Designing a minibinder against the flagellar chaperone FliS

The starting design was a helical minibinder of 93 residues, and its target was FliS, a bacterial chaperone involved in flagellin secretion. All structures and effects described here came from prediction, not measurement, and real binding may differ.

Target sequence: MSSLRDANAYAKVGVESGILAASPHQRIVMLFDSYQASIRIARLHLQAGHIAEKGQAITKAINIVSQGLRASLDLEQGGEIAVQLDQLYDYVVRVLLRANLNNDDDALTTAAALLENVAAAWRAIGSHIEEER

Starting binder sequence: MSREERRAFLREFARRFIEFLKSEGLDGERAERIIRAVVEFAEENGIASPAVLAVLFLLFLMKKDPSTNPNSPEFDEEKFERYVRALTKFLEQ

Co-folded model of the target and the binder:
């Protein structure tokens, strides 16, 4: 029963801390969630032939990557992994631009898979950090 | 998970991952060299998540193989996308 009481204590402390500020990790998770939703919407509109709405959804996804995910990278302290991740995000933006221009669902699928894998890894890192604290 | 359990998990992950990439027609010798570096990093940092390992593989591949680096003049986009699709397919199993 101590582990259950410990989990409750951490949840209460987490709520009180969350009121003060969202953690950098939580902000990145929210950006990935918004990206995933935007790509899903873009693919639905593309499949339905709604080209203007598809373009709006892809533009939103590009902005999330460029202004949110890339801007949040710490290239000075994140080392080679941060540099490589920045290059991956740049590639994703280029893929999304091509998908928008050519109405290319395969390109959208690639862009979705890339960032879905990164999002899963990011969530796993957050879970690991909580266990070590 | 104990250090020995993690090491055993990482060894089996690497074996399954290399075999999968080979079955998809990708270079098994290069994959083996890259995954070895990924496993060493994962051991040092206590990582045993398949999703994290797959992303690390892609990032290390981009660093080691210019044909998979979008910022390299040698970039081969079709080759890179084959890796991305294979990684996604592997994780869905």
């Amino acid at each position: 029963m101590s582990s259950l009481r410990d989990a409750n204590a951490y949840a209460k402390v987490g709520v009180e801390s969350g009121i003060l500020a969202a953690s950098p990790h939580q902000r990145i998770v929210m950006l990935f969630d918004s990206y995933q939703a935007s790509i899903r919407i873009a693919r639905l509109h593309l499949q339905a032939g709604h080209i203007a709405e598809k373009g709006q959804a892809i533009t939103k996804a590009i902005n999330i990557v460029s202004q949110g995910l890339r801007a949040s990278l710490d290239l000075e302290q994140g080392g080679e992994i941060a540099v490589q991740l920045d290059q991956l995000y740049d590639y994703v933006v280029r893929v999304l631009l091509r998908a928008n221009l050519n109405n290319d669902d395969d390109a959208l699928t690639t862009a979705a898979a890339l960032l879905e894998n990164v999002a899963a890894a990011w969530r796993a890192i957050g879970s690991h950090i909580e266990e070590e604290r | 998970m104990s250090r020995e359990e993690r090491r055993a998990f990482l060894r089996e992950f690497a074996r399954r991952f290399i075999e999968f990439l080979k079955s998809e027609g990708l270079d098994g010798e290069r994959a083996e060299r890259i995954i070895r570096a990924v496993v060493e990093f994962a051991e040092e940092n206590g990582i045993a998540s398949p999703a994290v390992l797959a992303v690390l593989f892609l990032l290390f591949l981009m660093k080691k193989d210019p044909s998979t680096n979008p910022n390299s003049p040698e970039f081969d986009e079709e080759k890179f996308e084959r890796y991305v699709r294979a990684l996604t397919k592997f994780l869905e199993q």

The binder laid its third and fourth helices across a helical face of FliS. Helix 3 reached from the target's Ala120 and Ala121 to its Glu80, Gln84, Leu85 and Leu88. The following loop met the target's Gln87, Tyr91 and Arg94, and helix 4 ran from the target's Tyr91 and Arg98 past Leu114 to Asn117. Each mutant was made from the best design at that point, the current lead, and compared with it. Mutations always refer to the binder.

1. Gly46Lys changed a loop residue that only grazed the target's His128. The predicted effect on affinity was beneficial, and this mutant became the current lead. Lys46 made no lasting contact with FliS, but the binder's Leu56 now met the target's Ile81, while its Leu58 left the target's Leu88. The benefit may have come indirectly, from a small change in how helix 3 was seated.

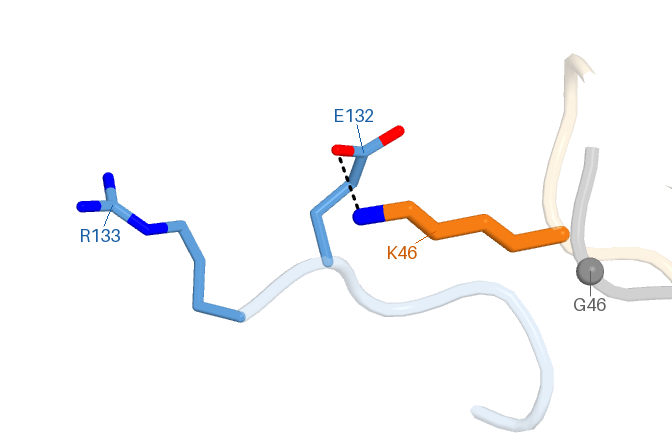
Gly46Lys near the target's Glu132 and Arg133, with the old residue in gray, the new one in orange and target residues in blue. Throughout, dashed lines are the polar contacts of just the one model drawn; a bond that most other predictions lack is treated as absent in the text.

2. Lys63Glu/Phe80His altered a helix 3 lysine lightly touching the target's Glu80 and Gln84, and a helix 4 ring resting on the target's Leu88, Tyr91 and Leu114. Predicted binding worsened sharply, with no reliable pose, and the lead was kept. A glutamate could have repelled the target's Glu80, and a polar histidine probably suited the hydrophobic patch poorly. Either could have been responsible.

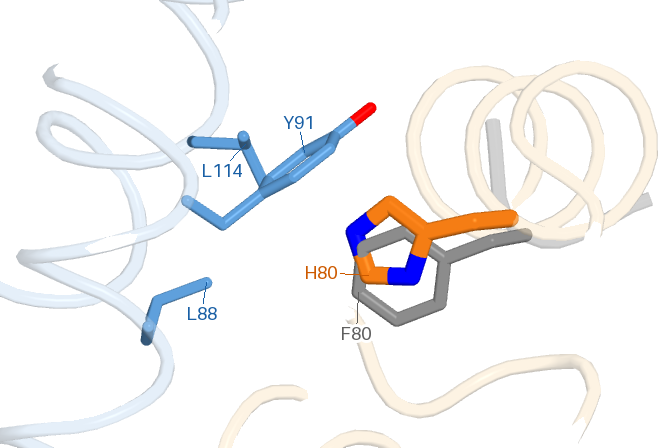
Phe80His with the target's Leu88, Tyr91 and Leu114.

3. Val52Ile/Val55Ala changed two valines in helix 3. The first lay against the target's Ala121 and Ile125, the second against its Asn117, Val118 and Ala121. In this binder, the pair boosted predicted binding and was carried forward. Ile52 extended its reach to the target's Ala124, while Ala55 only brushed the surface. The binder's Lys63 settled against the target's Gln84, although Ala51 left the target's Ala121 and Thr88 lost its hydrogen bond to the target's Asn117. More bulk at one position and less on the next turn may have fitted this alanine-rich surface better.

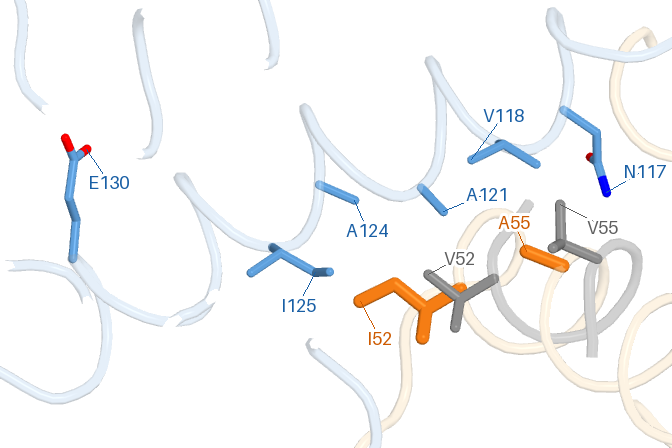
Val52Ile/Val55Ala with the target's Asn117, Val118, Ala121, Ala124 and Ile125.

4. Asn71Ala shortened a loop residue that skimmed the target's Gln87, Asp90 and Arg94. The result was no real shift in predicted binding, so Asn71 stayed. The alanine leaned on the target's Gln87, and the binder's Met62 picked up the target's Gln84. The asparagine's amide apparently contributed little.

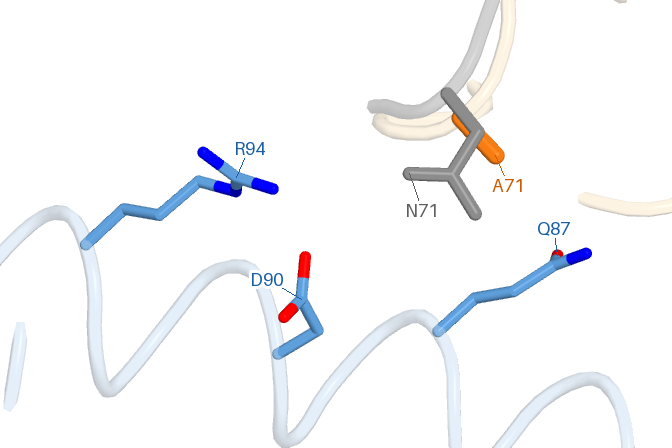
Asn71Ala with the target's Gln87, Asp90 and Arg94.

5. Ala51Gly removed a methyl group in helix 3 that sat against the target's Ala120. The expected effect on affinity was strongly detrimental, and the mutation was dropped. The binder could no longer be placed with confidence. Glycine probably cost both a small hydrophobic contact and some rigidity near the start of the helix.

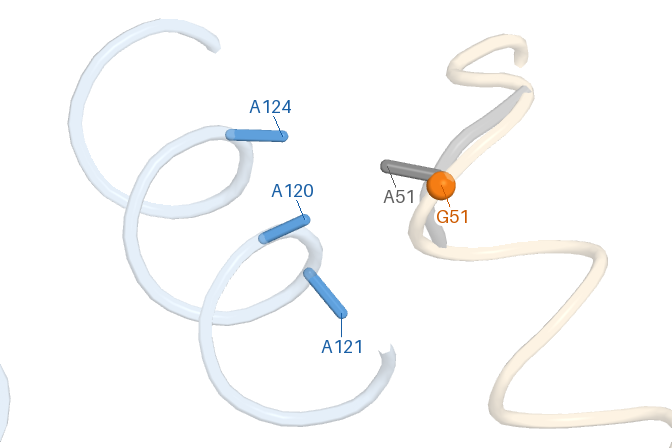
Ala51Gly, overlaid on the earlier design's pose, with the target's Ala120, Ala121 and Ala124.

6. Phe41Glu/Ala55Gly/Pro70Trp/Glu81Ala touched four parts of the binder. Phe41 in helix 2 had no stable target contact, and Ala55 grazed the target's Asn117 and Ala121. Pro70 in the loop lay on the target's Tyr91, with a backbone hydrogen bond to its Arg94. Glu81 in helix 4 hydrogen-bonded to the same tyrosine and met the target's Thr110. Modelled binding fell steeply, leaving no dependable pose, and the lead stood. Reshaping the loop or destabilizing the helices could have explained this, but no single mutation could be blamed.

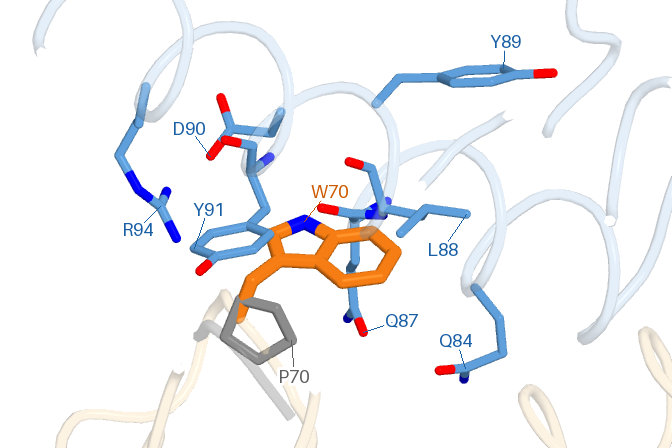
Pro70Trp, overlaid on the earlier design's pose, with the target's Gln87, Leu88, Tyr91 and Arg94.

7. Leu59Trp enlarged a helix 3 residue nestled against the target's Gln84 and Leu85. This greatly reduced predicted binding and was not kept. No convincing complex emerged, which suggested that a site fitted to leucine had no room for a broad, rigid indole.

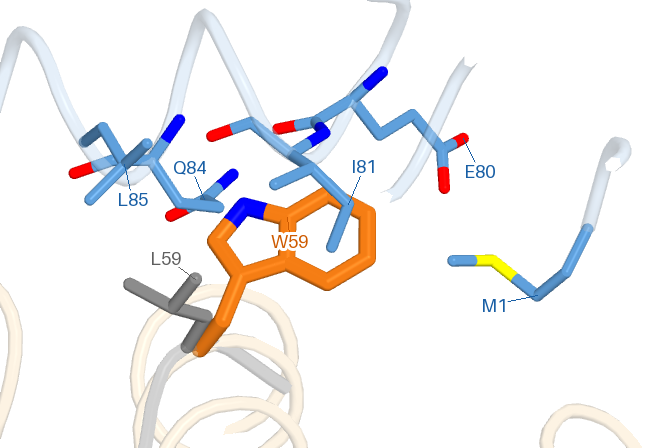
Leu59Trp, overlaid on the earlier design's pose, with the target's Glu80, Ile81, Gln84 and Leu85.

8. Ala51Pro returned to the alanine facing the target's Ala120. It brought no appreciable shift in computed binding, and the lead remained as it was. Proline met the target's Ala120 and Ala124, and the binder's Thr88 and the backbone of its Val84 formed hydrogen bonds to the target's Asn117. These added contacts gave no net advantage. Proline is often tolerated at the start of a helix and, unlike glycine, offered a compact nonpolar surface.

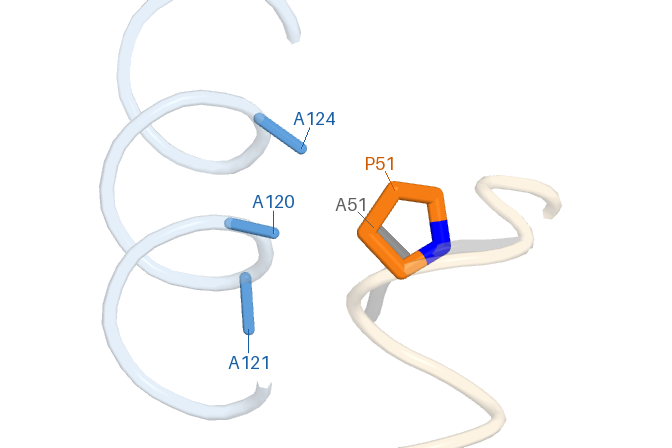
Ala51Pro with the target's Ala120, Ala121 and Ala124.

9. Ala51Tyr/Glu81Asp put a large ring opposite the target's Ala120 and shortened the glutamate that contacted its Tyr91 and Thr110. The predicted effect on affinity was severely detrimental, and both mutations were discarded. The pose became uncertain. Tyrosine may have crowded the closely packed helices, or aspartate, a poor helix former, may have unsettled helix 4.

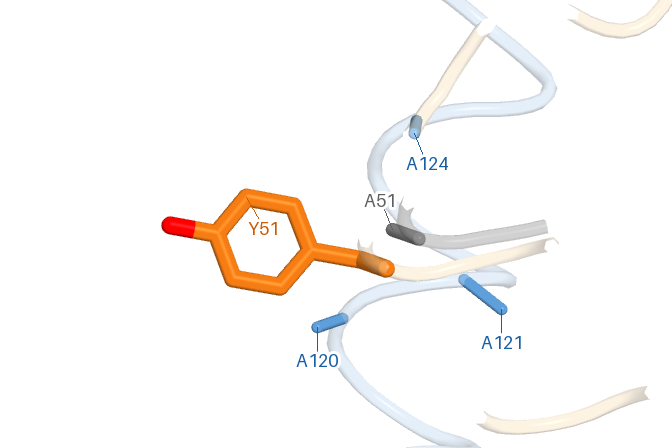
Ala51Tyr with the target's Ala120, Ala121 and Ala124.

10. Leu59Phe/Lys63Tyr placed aromatics on successive turns of helix 3. Leu59 had touched the target's Gln84 and Leu85, and Lys63 had lain along its Gln84 and formed a salt bridge with its Glu80. Predicted binding worsened greatly, with no trustworthy placement, so the lead was retained. This fitted the idea that position 59 lacked room for a ring, although the loss of the lysine's charge was an equally possible cause.

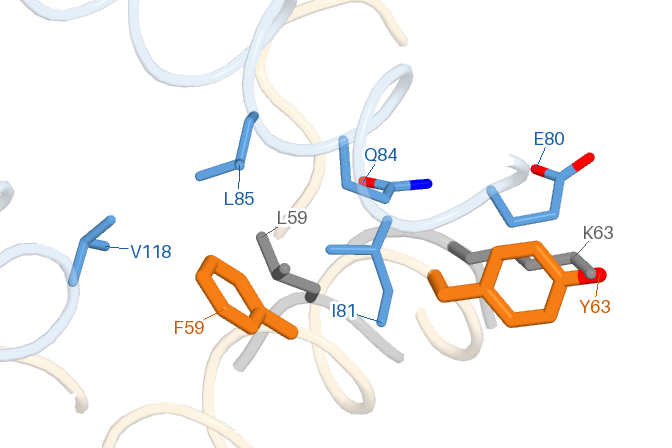
Leu59Phe/Lys63Tyr with the target's Glu80, Ile81, Gln84 and Leu85.

11. Phe41Ser/Val84Tyr replaced the helix 2 phenylalanine, which had no regular target contact, and a helix 4 valine seated on the target's Ala113 and Leu114. In this binder, the pair heavily reduced expected binding and was set aside. No clear pose was found. Tyrosine may have been too large for the valine's place, while serine may have weakened the binder's own packing.

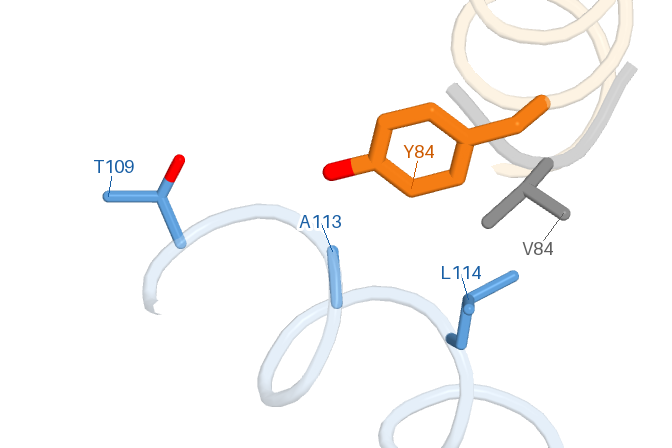
Val84Tyr with the target's Thr109, Ala113 and Leu114.

12. Glu81Leu/Leu87Ile changed two helix 4 residues. Glu81 had hydrogen-bonded to the target's Tyr91 and rested on its Thr110, while Leu87 had just reached its Asn117. What followed was an improvement in predicted binding, and the mutant became the current lead. Leu81 kept the Thr110 contact without the hydrogen bond, and Ile87 still only grazed Asn117. No new contact explained the gain. Leucine may have been easier to bury than a carboxylate, but neither mutation was tested alone.

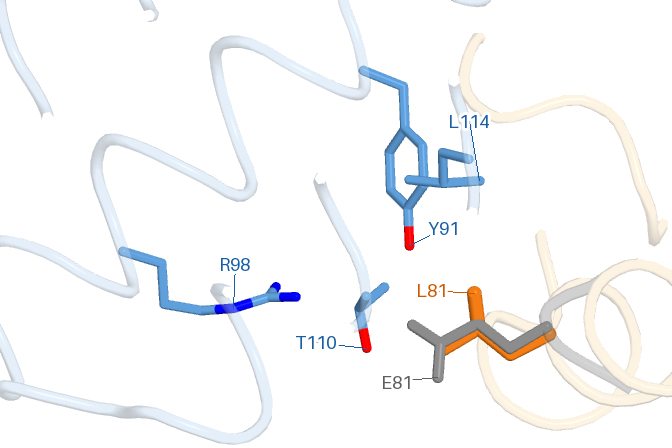
Glu81Leu with the target's Tyr91, Arg98, Thr110 and Leu114.

13. Lys63Asn/Pro70Val replaced the lysine paired with the target's Glu80 and the loop proline that met its Tyr91 and Arg94. The computed effect on affinity was strongly detrimental, and the lead was unchanged. Asn63 hydrogen-bonded to the target's Gln84, but the salt bridge was gone. Val70 preserved the proline's contacts and added the target's Gln87, yet the binder's Met62 and Asn69 both lost hold of that glutamine. The new contacts apparently could not make up for the missing charge pair, a disturbed loop, or both.

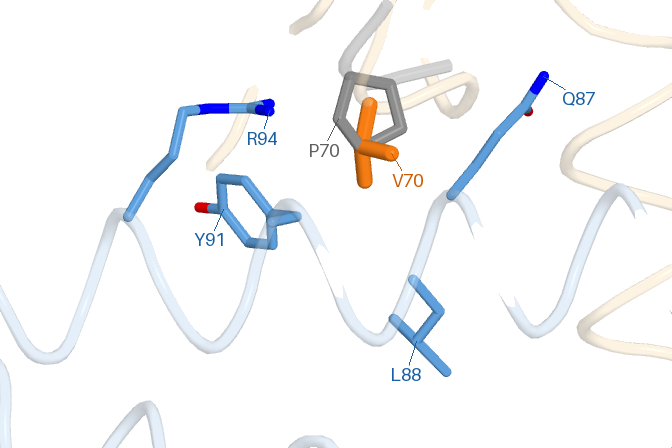
Pro70Val with the target's Gln87, Leu88, Tyr91 and Arg94.

14. Pro70Asn/Glu77Arg altered the same proline along with a helix 4 glutamate, which lay against the target's Tyr91, hydrogen-bonded to it and formed a salt bridge with the target's Arg98. Predicted binding dropped sharply, no pose was reliable, and neither mutation was kept. An arginine facing Arg98 would likely have turned attraction into repulsion, and asparagine may have loosened the loop.

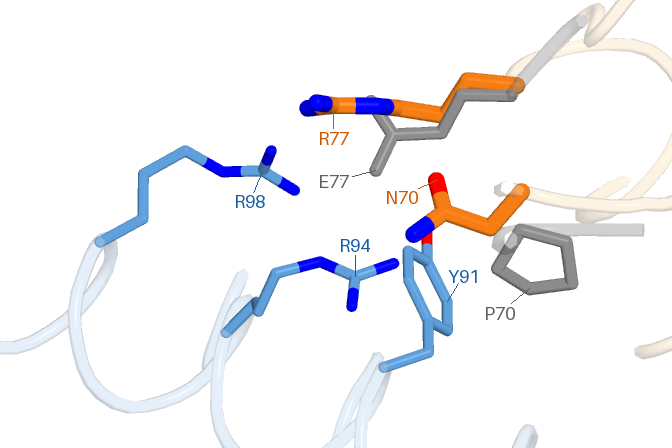
Pro70Asn/Glu77Arg, overlaid on the earlier design's pose, with the target's Tyr91, Arg94 and Arg98.

15. Ile47Val/Asn69Leu/Glu77Tyr/Leu81Phe began with a loop isoleucine that had no persistent target contact. Of the others, Asn69 hydrogen-bonded to the target's Gln87, Glu77 engaged its Tyr91 and Arg98, and Leu81 rested on its Thr110. Together the mutations greatly reduced modelled binding and were rejected. With the pose uncertain, the cause could only be inferred, but the set removed polar partners for Gln87 and Arg98 while adding bulk to helix 4.

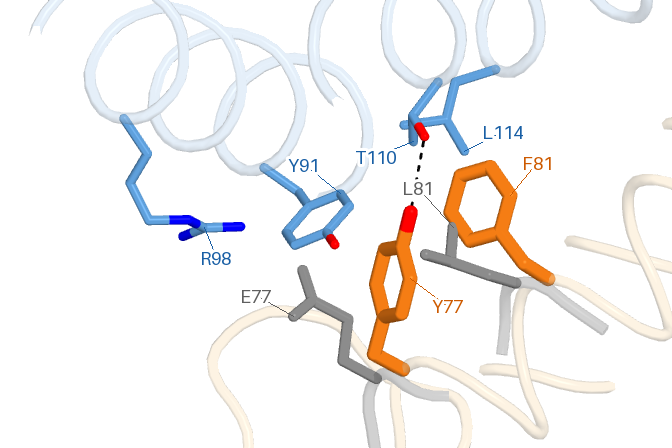
Glu77Tyr/Leu81Phe with the target's Tyr91, Arg98, Thr110 and Leu114.

16. Arg30Leu/Phe41Tyr/Ala51Pro/Ala54Gly changed two residues in helix 2 and two in helix 3. Of these, only Ala51 had a consistent contact, with the target's Ala120. The result was an improvement in predicted binding, and the mutant became the current lead. Tyr41 reached the target's Ile81 and Pro51 spanned its Ala120 and Ala124, while Leu30 and Gly54 stayed out of contact. In helix 4, Leu81 gained the target's Leu114, Ile87 settled on its Asn117, and the Val84 backbone hydrogen-bonded to that asparagine. Since Ala51Pro alone had been neutral in an earlier lead, the gain probably depended on the other mutations or on the combination.

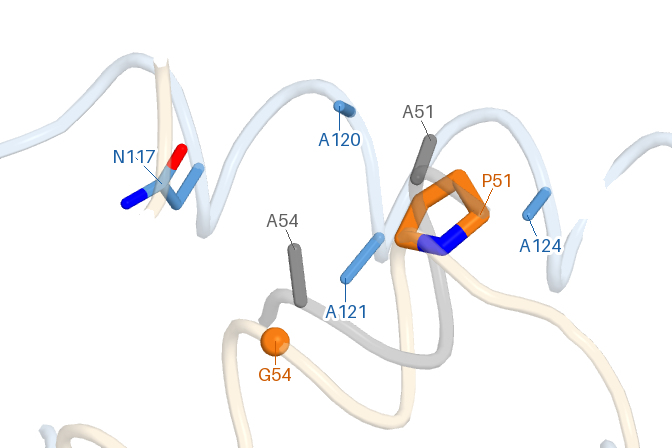
Ala51Pro/Ala54Gly with the target's Asn117, Ala120, Ala121 and Ala124.

Mutant 16 was the best design overall, with a confidently modelled interface and far better predicted binding than the start. It carried Arg30Leu/Phe41Tyr/Gly46Lys/Ala51Pro/Val52Ile/Ala54Gly/Val55Ala/Glu81Leu/Leu87Ile.

Final binder sequence: MSREERRAFLREFARRFIEFLKSEGLDGELAERIIRAVVEYAEENKIASPPILGALFLLFLMKKDPSTNPNSPEFDEEKFLRYVRAITKFLEQ

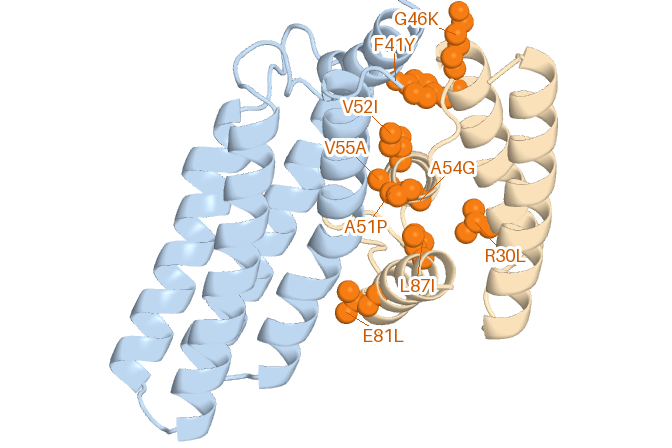
The final complex, with FliS in pale blue, the binder in pale orange and side chains that differ from the start as orange spheres.

The predictions favored closely fitted nonpolar side chains along this face of FliS. Opposite the target's Ala120, Ala121, Ala124 and Ile125, they favored alanine or proline at binder position 51, and isoleucine at 52 together with alanine at 55. The binder's Tyr41 and Leu56 covered the target's Ile81, and its Leu59 fitted the target's Gln84 and Leu85. Its Met62, Phe80, Leu81 and Val84 shared the patch formed by the target's Leu88, Tyr91, Thr110, Ala113 and Leu114.

Around that packing, the favored designs kept complementary polar partners: the binder's Lys63 for the target's Glu80, Asn69 for Gln87, and Glu77 for Tyr91 and Arg98. The binder's Pro70 held the loop against the target's Tyr91 and Arg94, and its Thr88 and Val84 backbone hydrogen-bonded to the target's Asn117. Its Glu92 remained near the like-charged Glu116 of the target, a pairing no mutant tested.

The clearest things to avoid, by prediction, were glycine at binder position 51 and tryptophan at 59, each tested alone. Mutants that put aromatics at 51, 81 or 84, or replaced Lys63, Pro70, Glu77 or Phe80, also fared poorly, but these always carried other mutations, so those warnings were less certain.